# Antibody variants at a loop-rich surface of TsaE

The binder covers a surface of bacterial TsaE, a tRNA threonylcarbamoyladenosine biosynthesis protein, where several loops meet adjoining strands and helices. Acidic and basic side chains lie here among glycines, prolines and hydrophobic residues. The binder is an antibody Fv. All structures and changes in binding are computed predictions, not laboratory measurements.

Target sequence: MSRYDSRQMPHVLDIVSHSAAQTVRIGHRLGELLGPGDTLLLYGDFGAGKTHLTKGIAQGLGSDDMVNSPSFVLINEYRSGLAHRRAPIYHIDLYRIEDPAALVGIGLDDALDGHGICVIEWAERLDALLPPEHLAIHLRHVSETKRSLRFEPHGQRAADLIESLKRTAFA

Starting Fv: VH: QVQLVQSGAEVKKPGASVKVSCKASGYTDTWYFMHWVRQAPGQGLEWMGRIVIFRGTTKYAPRLQDRVTMTRDTSTSTVYMELSSLRSEDTAVYYCAREEDNEGFEYWGQGTTVTVSS VL: DVVMTQSPLSLPVTLGQPASISCKSSQSSVGLNGQNLLHWFQQRPGQSPRRLIYKASNRASGVPDRFSGSGSGTDFTLKISRVEAEDVGVYYCMQHLGGLRTFGQGTRLEIK

Co-folded model of the target and the binder:
């Protein structure tokens, strides 16, 4: 209901990525469009490409940091390397969070304060801390080399972001 | 090279509102917070709130949340702070201050004196 | 509410001698990646504040190396190795926690 309005046009974007390199490139294009306060929620099983997408996003923000899955570390911080544009990139993995009360203990509300760019894996675990404006990205295994990416914007900024991505990634 | 230049001094009566501007000049972009900090005569610094320039989102000190509004105009590199329902204890110097990357307030405006006289 | 307590509130110092200012928080100021979101500012008489130290121990550009910051968690210290006449003023710590900023009461440094 909240996604339906008088414009009657959803801004959903569906992409099939044919390789890990293509998933990284899609992430790079998206990263070039991001800024402080943007929140990306990544949904999908292990091996669906979330870490590759995050690697691309960090590269598009100019980070030289090594992007890895934050297996035992719930939050990794990467540094934007763009000249005159410095902000942390919070790569957050909620896989190990089974009790919603633990979200308060890891300082997630500080990461969502608006000073950095948040990329949250296993976002199904979010509850009251879910930002009303975000970009949801659903990654699914299709085949050995192919992944399905569905970009679902929530809010006007996320919708604008997806429209910009359509123009730069698929022109 | 970044300079923050604030609007001039204001004299107001209790119950009125004041709107102070802060214009960034020199090299600027949108990847920063603008904070407002006030200092009553002879007193310490009090943080009032901040605005995220990139998205326009705000966070205010709880004591002031019902009376303060911060906005920005990125085309003119200007931030505004409006304080309503003024009281004599709102008499202070009001500063804007710019923060990048949670590194504290690197650039400060010259301050704007607001006097609320009964 | 977070309470930031500075001590001393008044600090008379002989020129050339060291000075030390304590800042204690009622809650930890350690951020997501272990960073201490605690900053120090100086306000000289009649001037706007200026940043001295950010994230507990990083000296801001243009700040003399006689200024240093240390500490973590709830306890922080600003040190001046040799006080000079231009160091007269009020020194504030400020914590960032939960999106809010809270200043200490200030420490007035004077030459005795």
């Amino acid at each position: 209901m909240s996604r339906y309005d008088s414009r009657q046009m959803p801004h959903v974007l569906d992409i099939v990525s044919h390789s890990a390199a293509q998933t990284v490139r899609i992430g790079h294009r998206l990263g070039e469009l991001l800024g402080p306060g943007d929140t990306l929620l990544l949904y999908g099983d292990f091996g669906a490409g979330k870490t590759h997408l995050t690697k691309g996003i960090a590269q598009g923000l100019g980070s030289d940091d090594m992007v890895n899955s934050p297996s035992f570390v719930l939050i990794n911080e990467y540094r934007s390397g763009l000249a005159h544009r410095r902000a942390p990139i919070y790569h957050i993995d909620l896989y190990r969070i089974e009790d919603p009360a633990a979200l308060v203990g890891i300082g997630l509300d500080d990461a969502l304060d608006g000073h950095g760019i948040c990329v949250i894996e296993w976002a199904e675990r979010l509850d009251a801390l879910l930002p009303p404006e975000h970009l949801a990205i659903h990654l699914r295994h299709v085949s050995e080399t192919k992944r399905s990416l569905r970009f679902e914007p929530h809010g006007q900024r996320a919708a604008d972001l997806i429209e910009s991505l359509k123009r730069t990634a698929f022109a | 090279q970044v300079q923050l230049v604030q609007s001039g001094a204001e004299v107001k009566k209790p119950g009125a509102s004041v709107k102070v501007s802060c214009k960034a000049s020199g090299y600027t972009d949108t990847w920063y917070f603008m904070h407002w900090v006030r200092q009553a005569p002879g007193q310490g610094l009090e943080w009032m709130g901040r605005i995220v320039i990139f998205r326009g989102t705000t966070k205010y000190a709880p004591r002031l949340q019902d009376r303060v509004t911060m906005t920005r105009d990125t085309s003119t590199s200007t931030v505004y702070m409006e304080l309503s329902s003024l009281r004599s204890e709102d008499t202070a110097v009001y500063y804007c201050a710019r923060e990048e990357d949670n590194e504290g307030f690197e650039y400060w405006g010259q301050g704007t004196t607001v006097t609320v006289s009964s | 509410d977070v309470v930031m307590t500075q001590s001393p509130l008044s600090l008379p110092v002989t020129l050339g001698q060291p000075a030390s200012i304590s800042c204690k928080s009622s809650q930890s100021s350690v951020g997501l990646n272990g960073q201490n979101l605690l900053h120090w500012f100086q306000q000289r008489p009649g001037q706007s504040p200026r940043r001295l130290i950010y994230k507990a121990s990083n000296r801001a550009s243009g700040v003399p190396d006689r200024f240093s910051g240390s500490g973590s968690g709830t306890d922080f210290t600003l040190k001046i190795s040799r006080v000079e006449a231009e160091d007269v003023g009020v020194y504030y710590c400020m914590q960032h926690l939960g999106g809010l900023r809270t200043f200490g009461q200030g420490t007035r440094l004077e030459i005795k």

Numbering is sequential along each chain and follows no antibody scheme. Binder residues are marked VH or VL, and unmarked residues belong to TsaE. Each variant is made from and compared with the parent sequence, the best design up to that point.

## Heavy-chain contacts around G114 and H115

VH F33L + VH D101E: a far better predicted binder. The smaller VH L33 stays against H115 but gives up the phenylalanine's contact with G114. The longer VH E101 still lies against R86, while its salt bridge moves from R86 to R79. VH R55 also gains a hydrogen bond to the G37 backbone. Either mutation could account for the gain, and both enter the parent sequence.

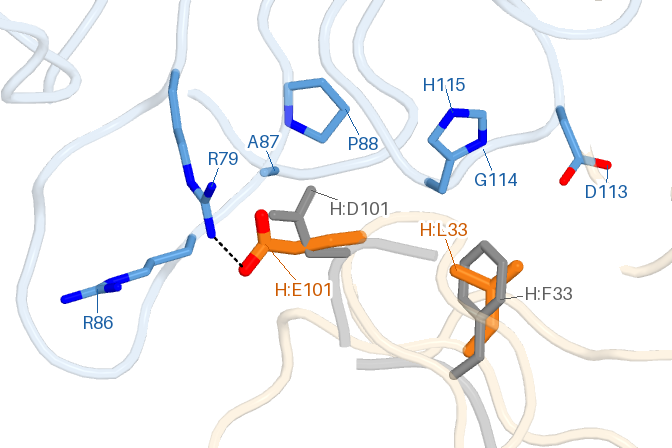
VH F33L and VH D101E near R79, R86, G114 and H115, with old side chains gray, new ones orange and target residues blue. Throughout, dashed lines are the polar contacts of just the one model drawn; the discussion ignores those that don't recur across predictions.

The VH V52I + VH R55Y + VL H96R variant is predicted to bind far worse. In the parent sequence, VH V52 rests on G114, VH R55 forms salt bridges with D38 and E133, and VL H96 grazes D110 and D113. The variant cannot be placed reliably on the target, so its contacts offer no explanation.

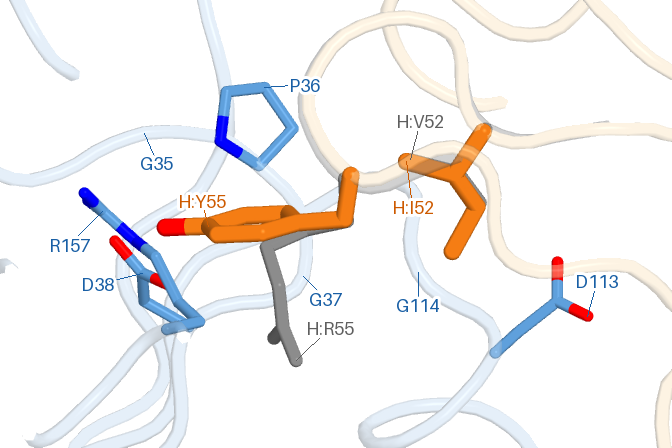
VH R55Y and VH V52I, overlaid on the parent pose, near G37, D38, G114 and R157.

VH D29L + VH R50K + VL G99P, applied to the parent sequence, yields a looser predicted binder. Leucine at VH 29 loses the salt bridge to R85, VH K50 pairs with D110 where arginine held D113, and VL P99 makes only marginal contact. The whole pose shifts and VH E101 separates from R79, so the loss cannot be assigned to one mutation.

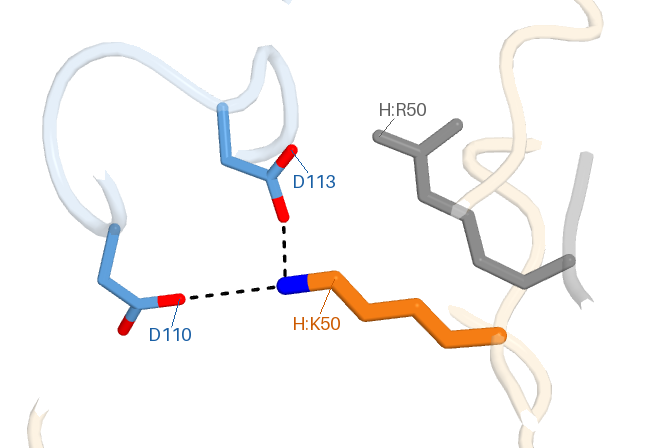
VH R50K beside D110 and D113.

VH L33V: a worse predicted binder. Leucine sits against H115, whereas the shorter valine hardly reaches it. New hydrogen bonds from VH N102 to Y90 and H115 do not compensate, which suggests that VH 33 needs enough length to meet the histidine ring.

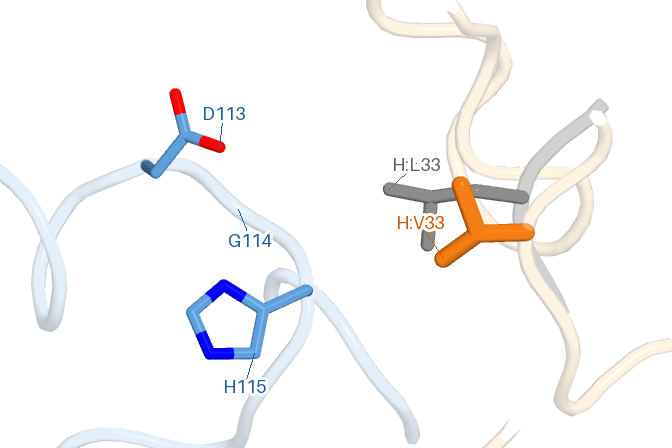
VH L33V beside D113, G114 and H115.

## The Y90 surface and the neighbouring loop

The VH L33I + VL L32F + VL G99Q variant is expected to bind about as well as the parent sequence. VH I33 preserves the H115 contact. VL F32 adds I75 and D110 to the leucine's contacts with Y90, G107 and A111, while VL Q99 meets D113 and hydrogen-bonds to the L112 backbone. The broader contact brings no evident benefit, and the mutations are not retained.

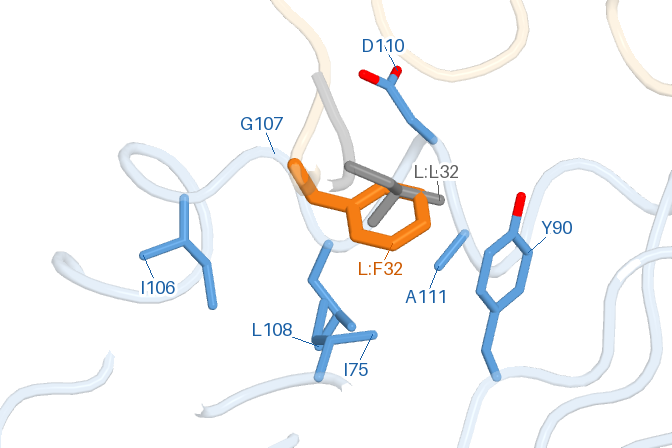
VL L32F among I75, Y90, G107, D110 and A111.

VH V52S + VH N102F yields a looser binder in the prediction. VH F102 lies against H115 as the asparagine does, but the small, polar VH S52 nearly loses G114. Elsewhere, VH W31 leaves L61 and VL N33 loses its hydrogen bond to E77. Poorer packing at G114 may contribute, although it is not tested alone.

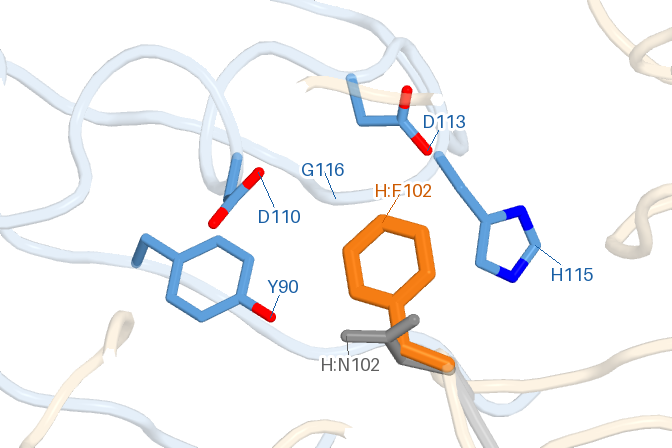
VH N102F near Y90, D110, D113 and H115.

## The P36 and R85 loops

VH Y27F + VH F54M: a far worse predicted binder. Without its hydroxyl, VH 27 no longer stays against H84. The VH F54 ring spans L34, G35, P36 and R157, whereas methionine keeps only P36. The salt bridge from VH D29 to R85 also disappears. A flat ring plausibly covers the glycine-proline stretch better than a flexible chain, but either mutation may be responsible.

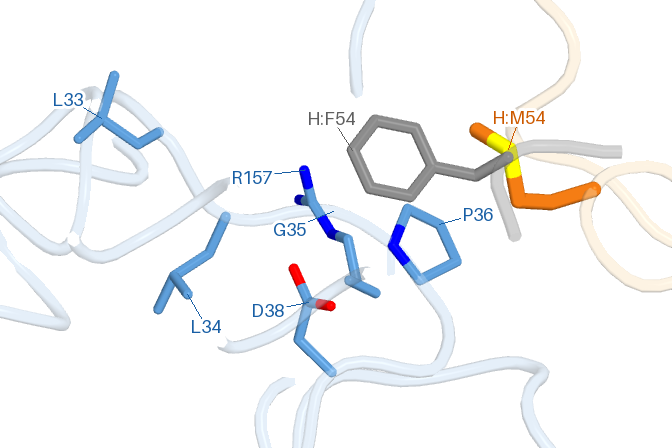
VH F54M near L34, G35, P36 and R157.

The VH W31M + VH E101D variant is modelled as binding far worse. Methionine keeps the tryptophan's contacts with G35, P36 and R85 but loses L61, R86, A87 and I117. VH D101 forms salt bridges with R79 and R86, while VL R101 loses its pairing with D113. Reduced packing at VH 31, with no new interaction there to replace it, is one possible cause.

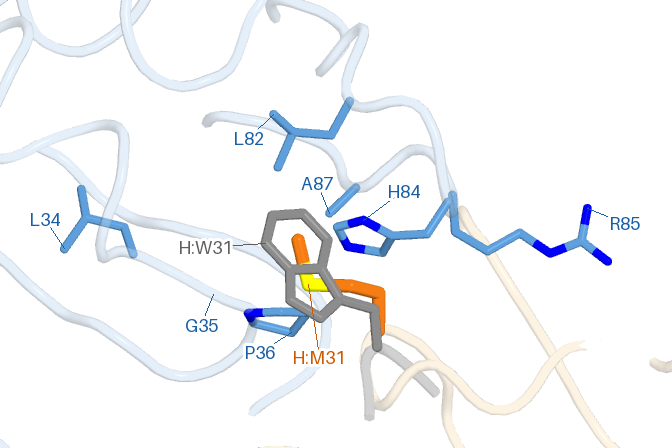
VH W31M among G35, P36, L82, R85 and A87.

## The base of CDR-H3 and the light-chain edge

VH E106Q, applied to the parent sequence, yields a tighter predicted binder and is carried forward. Neither side chain has lasting contact with TsaE. Elsewhere, VH N102 gains a hydrogen bond to H115, VL L37 meets D110, and VH E101 loses its salt bridge to R79. Removing the charge may act indirectly, through loop shape or electrostatics, but the contacts do not settle this.

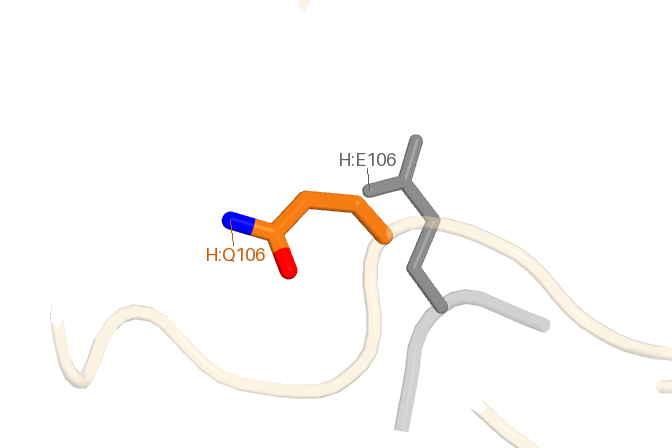
VH E106Q, with no target residue close enough to be drawn.

VH R98Y + VL N33F + VL H96Y: a far worse predicted binder. Both light-chain positions go from glancing to close contact, VL F33 with I75, E77 and Y90, and VL Y96 with D110 and D113. VH 98 has no persistent target contact in either form. The VH N102 hydrogen bond to H115 and the VL L37 contact with D110 are lost. Covering carboxylates with rings may be costly, or the VH mutation may disturb CDR-H3.

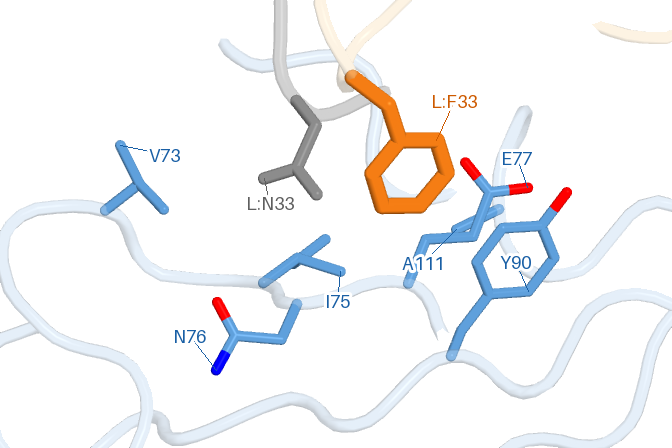
VL N33F near V73, I75, E77 and Y90.

## Heavy-chain contacts at D38, H115 and R85

The VH F54V + VH N102Y variant is expected to bind far worse. It removes the ring that covers L34 to P36 and R157, and replaces the amide that hydrogen-bonds to H115 with a bulky phenol. No dependable binding geometry emerges, leaving the cause unresolved.

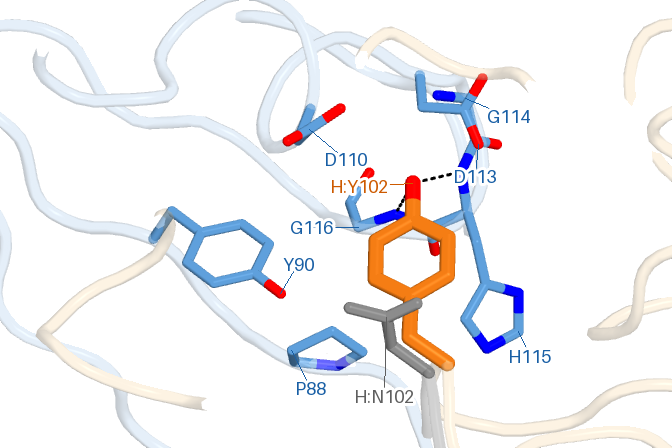
VH N102Y near P88, Y90, D110 and H115.

VH R55Y alone yields a much looser predicted binder. Tyrosine still touches G37 and R157 and hydrogen-bonds to E133, but the salt bridges to D38 and E133 and the hydrogen bond to the G37 backbone are gone. VH Y27 also leaves H84. A rigid, neutral ring appears to suit this acidic site much less well than arginine, despite the like charge of nearby R157.

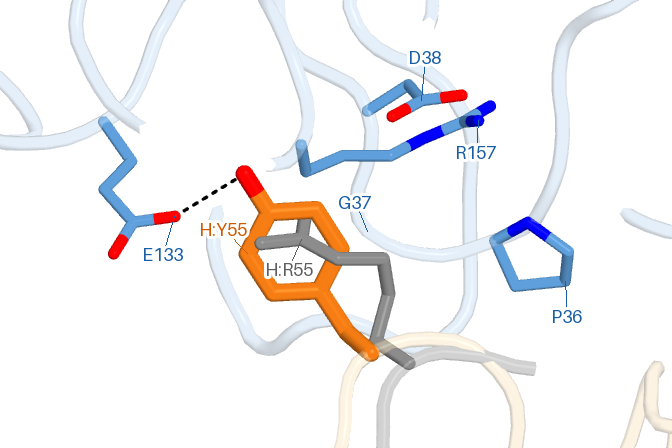
VH R55Y beside G37, D38, E133 and R157.

VH N102A: essentially no change in predicted binding. Alanine remains against H115 without the asparagine's hydrogen bond, suggesting that this bond contributes little. The parent sequence keeps asparagine.

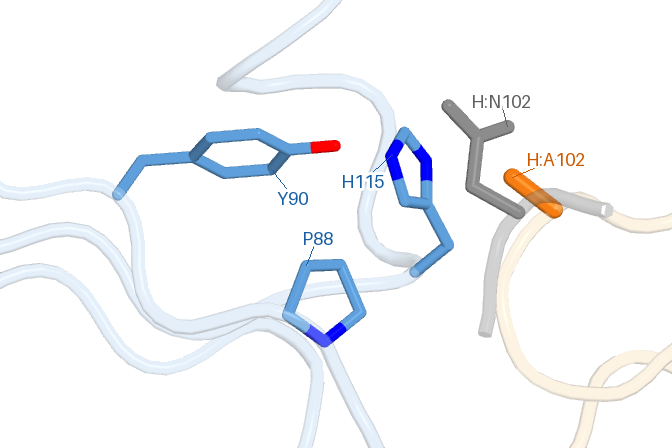
VH N102A near P88, Y90 and H115.

The VH D29R variant is computed to bind far worse. Aspartate lies against R85 and pairs with its charge, whereas arginine turns to H84, hydrogen-bonding to its side chain and backbone. The likely cost is the exchange of a complementary charge for a positive one beside a basic loop.

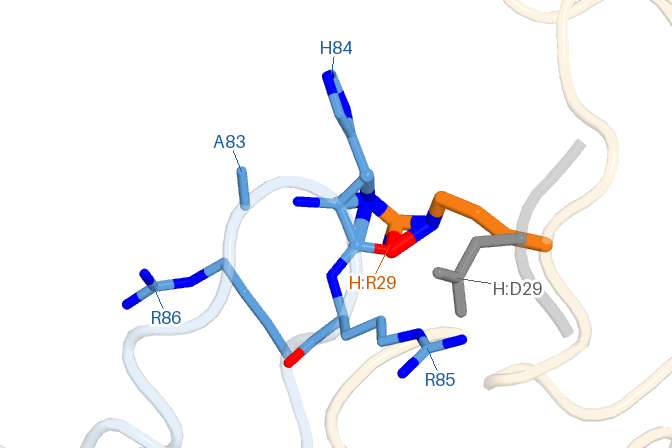
VH D29R beside H84, R85 and R86.

## The acidic stretch from D109 to D113

VH R50K + VL L32I + VL L97H, applied to the parent sequence, yields a tighter predicted binder, and all three mutations are kept. Here VH K50 preserves the arginine's salt bridge and backbone hydrogen bond with D113. VL I32 retains Y90, G107 and A111, reaches I75, and trades packing against D110 for a hydrogen bond from its own backbone. VL H97 only brushes D109. VH E101 regains R79 and VH W31 adds L82, but no single mutation can be credited.

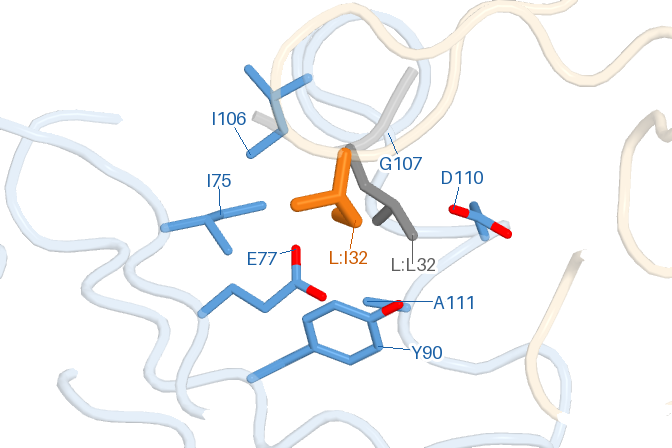
VL L32I among I75, Y90, G107, D110 and A111.

## The surface between P36 and P88

VH W31Y + VH V52S + VL L37Y: a far worse predicted binder. The mutations alter the broad tryptophan contact between the P36 and R85 loops, the valine on G114 and the leucine on D110. The variant's placement is too uncertain to show which matters most.

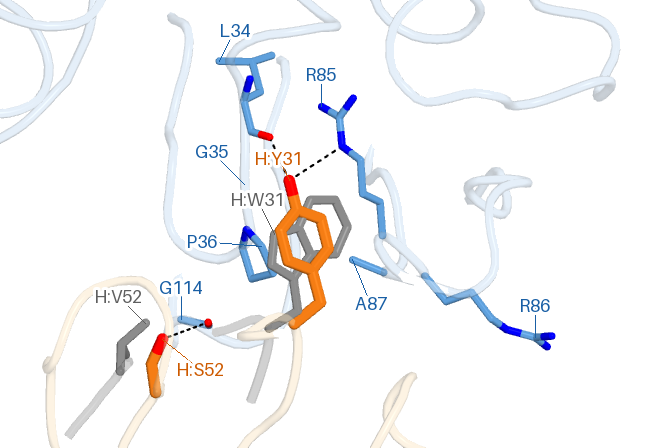
VH W31Y and VH V52S near G35, P36, R85 and G114.

The VH W31D + VH R55T + VH E101D variant is predicted to bind about as well as the parent sequence, and is not adopted. VH D31 keeps only P36 and R85 from the tryptophan's footprint but adds a salt bridge to R85. VH T55 lies against G37, D38 and R157 without the arginine's salt bridges, and VH D101 loses R79. The new charge pair may offset some losses, but the contacts do not fully explain the result.

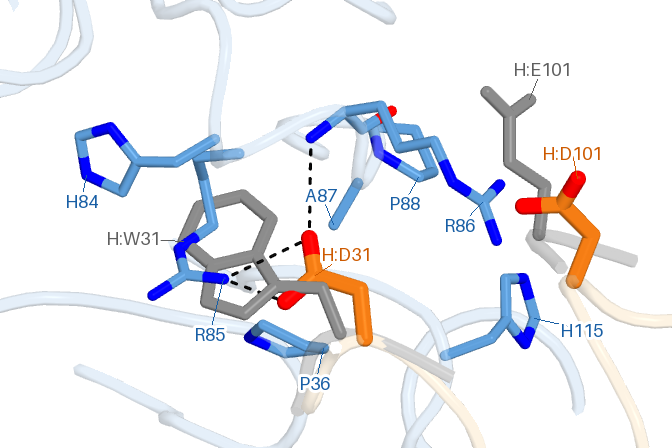
VH W31D and VH E101D near P36, R85, P88 and H115.

## The interface as a whole

The best design carries VH F33L + VH R50K + VH D101E + VH E106Q + VL L32I + VL L97H. It is predicted to bind far better than the starting Fv, with a confidently modelled interface.

Its sequence: VH: QVQLVQSGAEVKKPGASVKVSCKASGYTDTWYLMHWVRQAPGQGLEWMGKIVIFRGTTKYAPRLQDRVTMTRDTSTSTVYMELSSLRSEDTAVYYCAREEENEGFQYWGQGTTVTVSS VL: DVVMTQSPLSLPVTLGQPASISCKSSQSSVGINGQNLLHWFQQRPGQSPRRLIYKASNRASGVPDRFSGSGSGTDFTLKISRVEAEDVGVYYCMQHHGGLRTFGQGTRLEIK

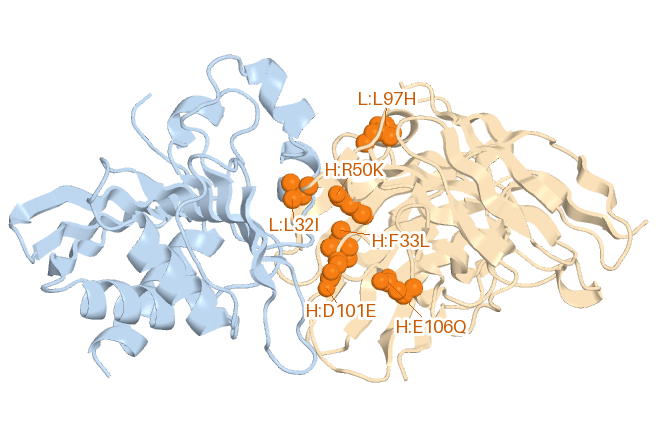
The whole final complex, with TsaE pale blue, the Fv pale orange and side chains that differ from the start as orange spheres.

The predictions favor an interface carried mainly by VH, with nonpolar side chains covering the target's loops. Aromatic VH W31 and VH F54 cover the P36 region, VH Y27 meets H84, and VH V52 rests on G114. VH 33 does best with an aliphatic side chain long enough to reach H115, and VL I32 supplies hydrophobic contact around I75 and Y90.

Around this packing, the predictions favor complementary charges: acids at VH 29 and VH 101 facing R85 and R79, and bases at VH 50 and VL 101 facing D113 and at VH 55 facing D38 and E133. Glutamine is preferred to glutamate at VH 106, and VH 102 tolerates alanine. VH W31 and VH R55 are not indispensable, since aspartate and threonine replace them in one combination at no evident cost.

The clearest choices to avoid are arginine at VH 29, valine at VH 33 and tyrosine at VH 55. Losing the VH 54 ring, placing serine at VH 52 and adding aromatics at VH 102 are also disfavored, though only on the evidence of combined mutations.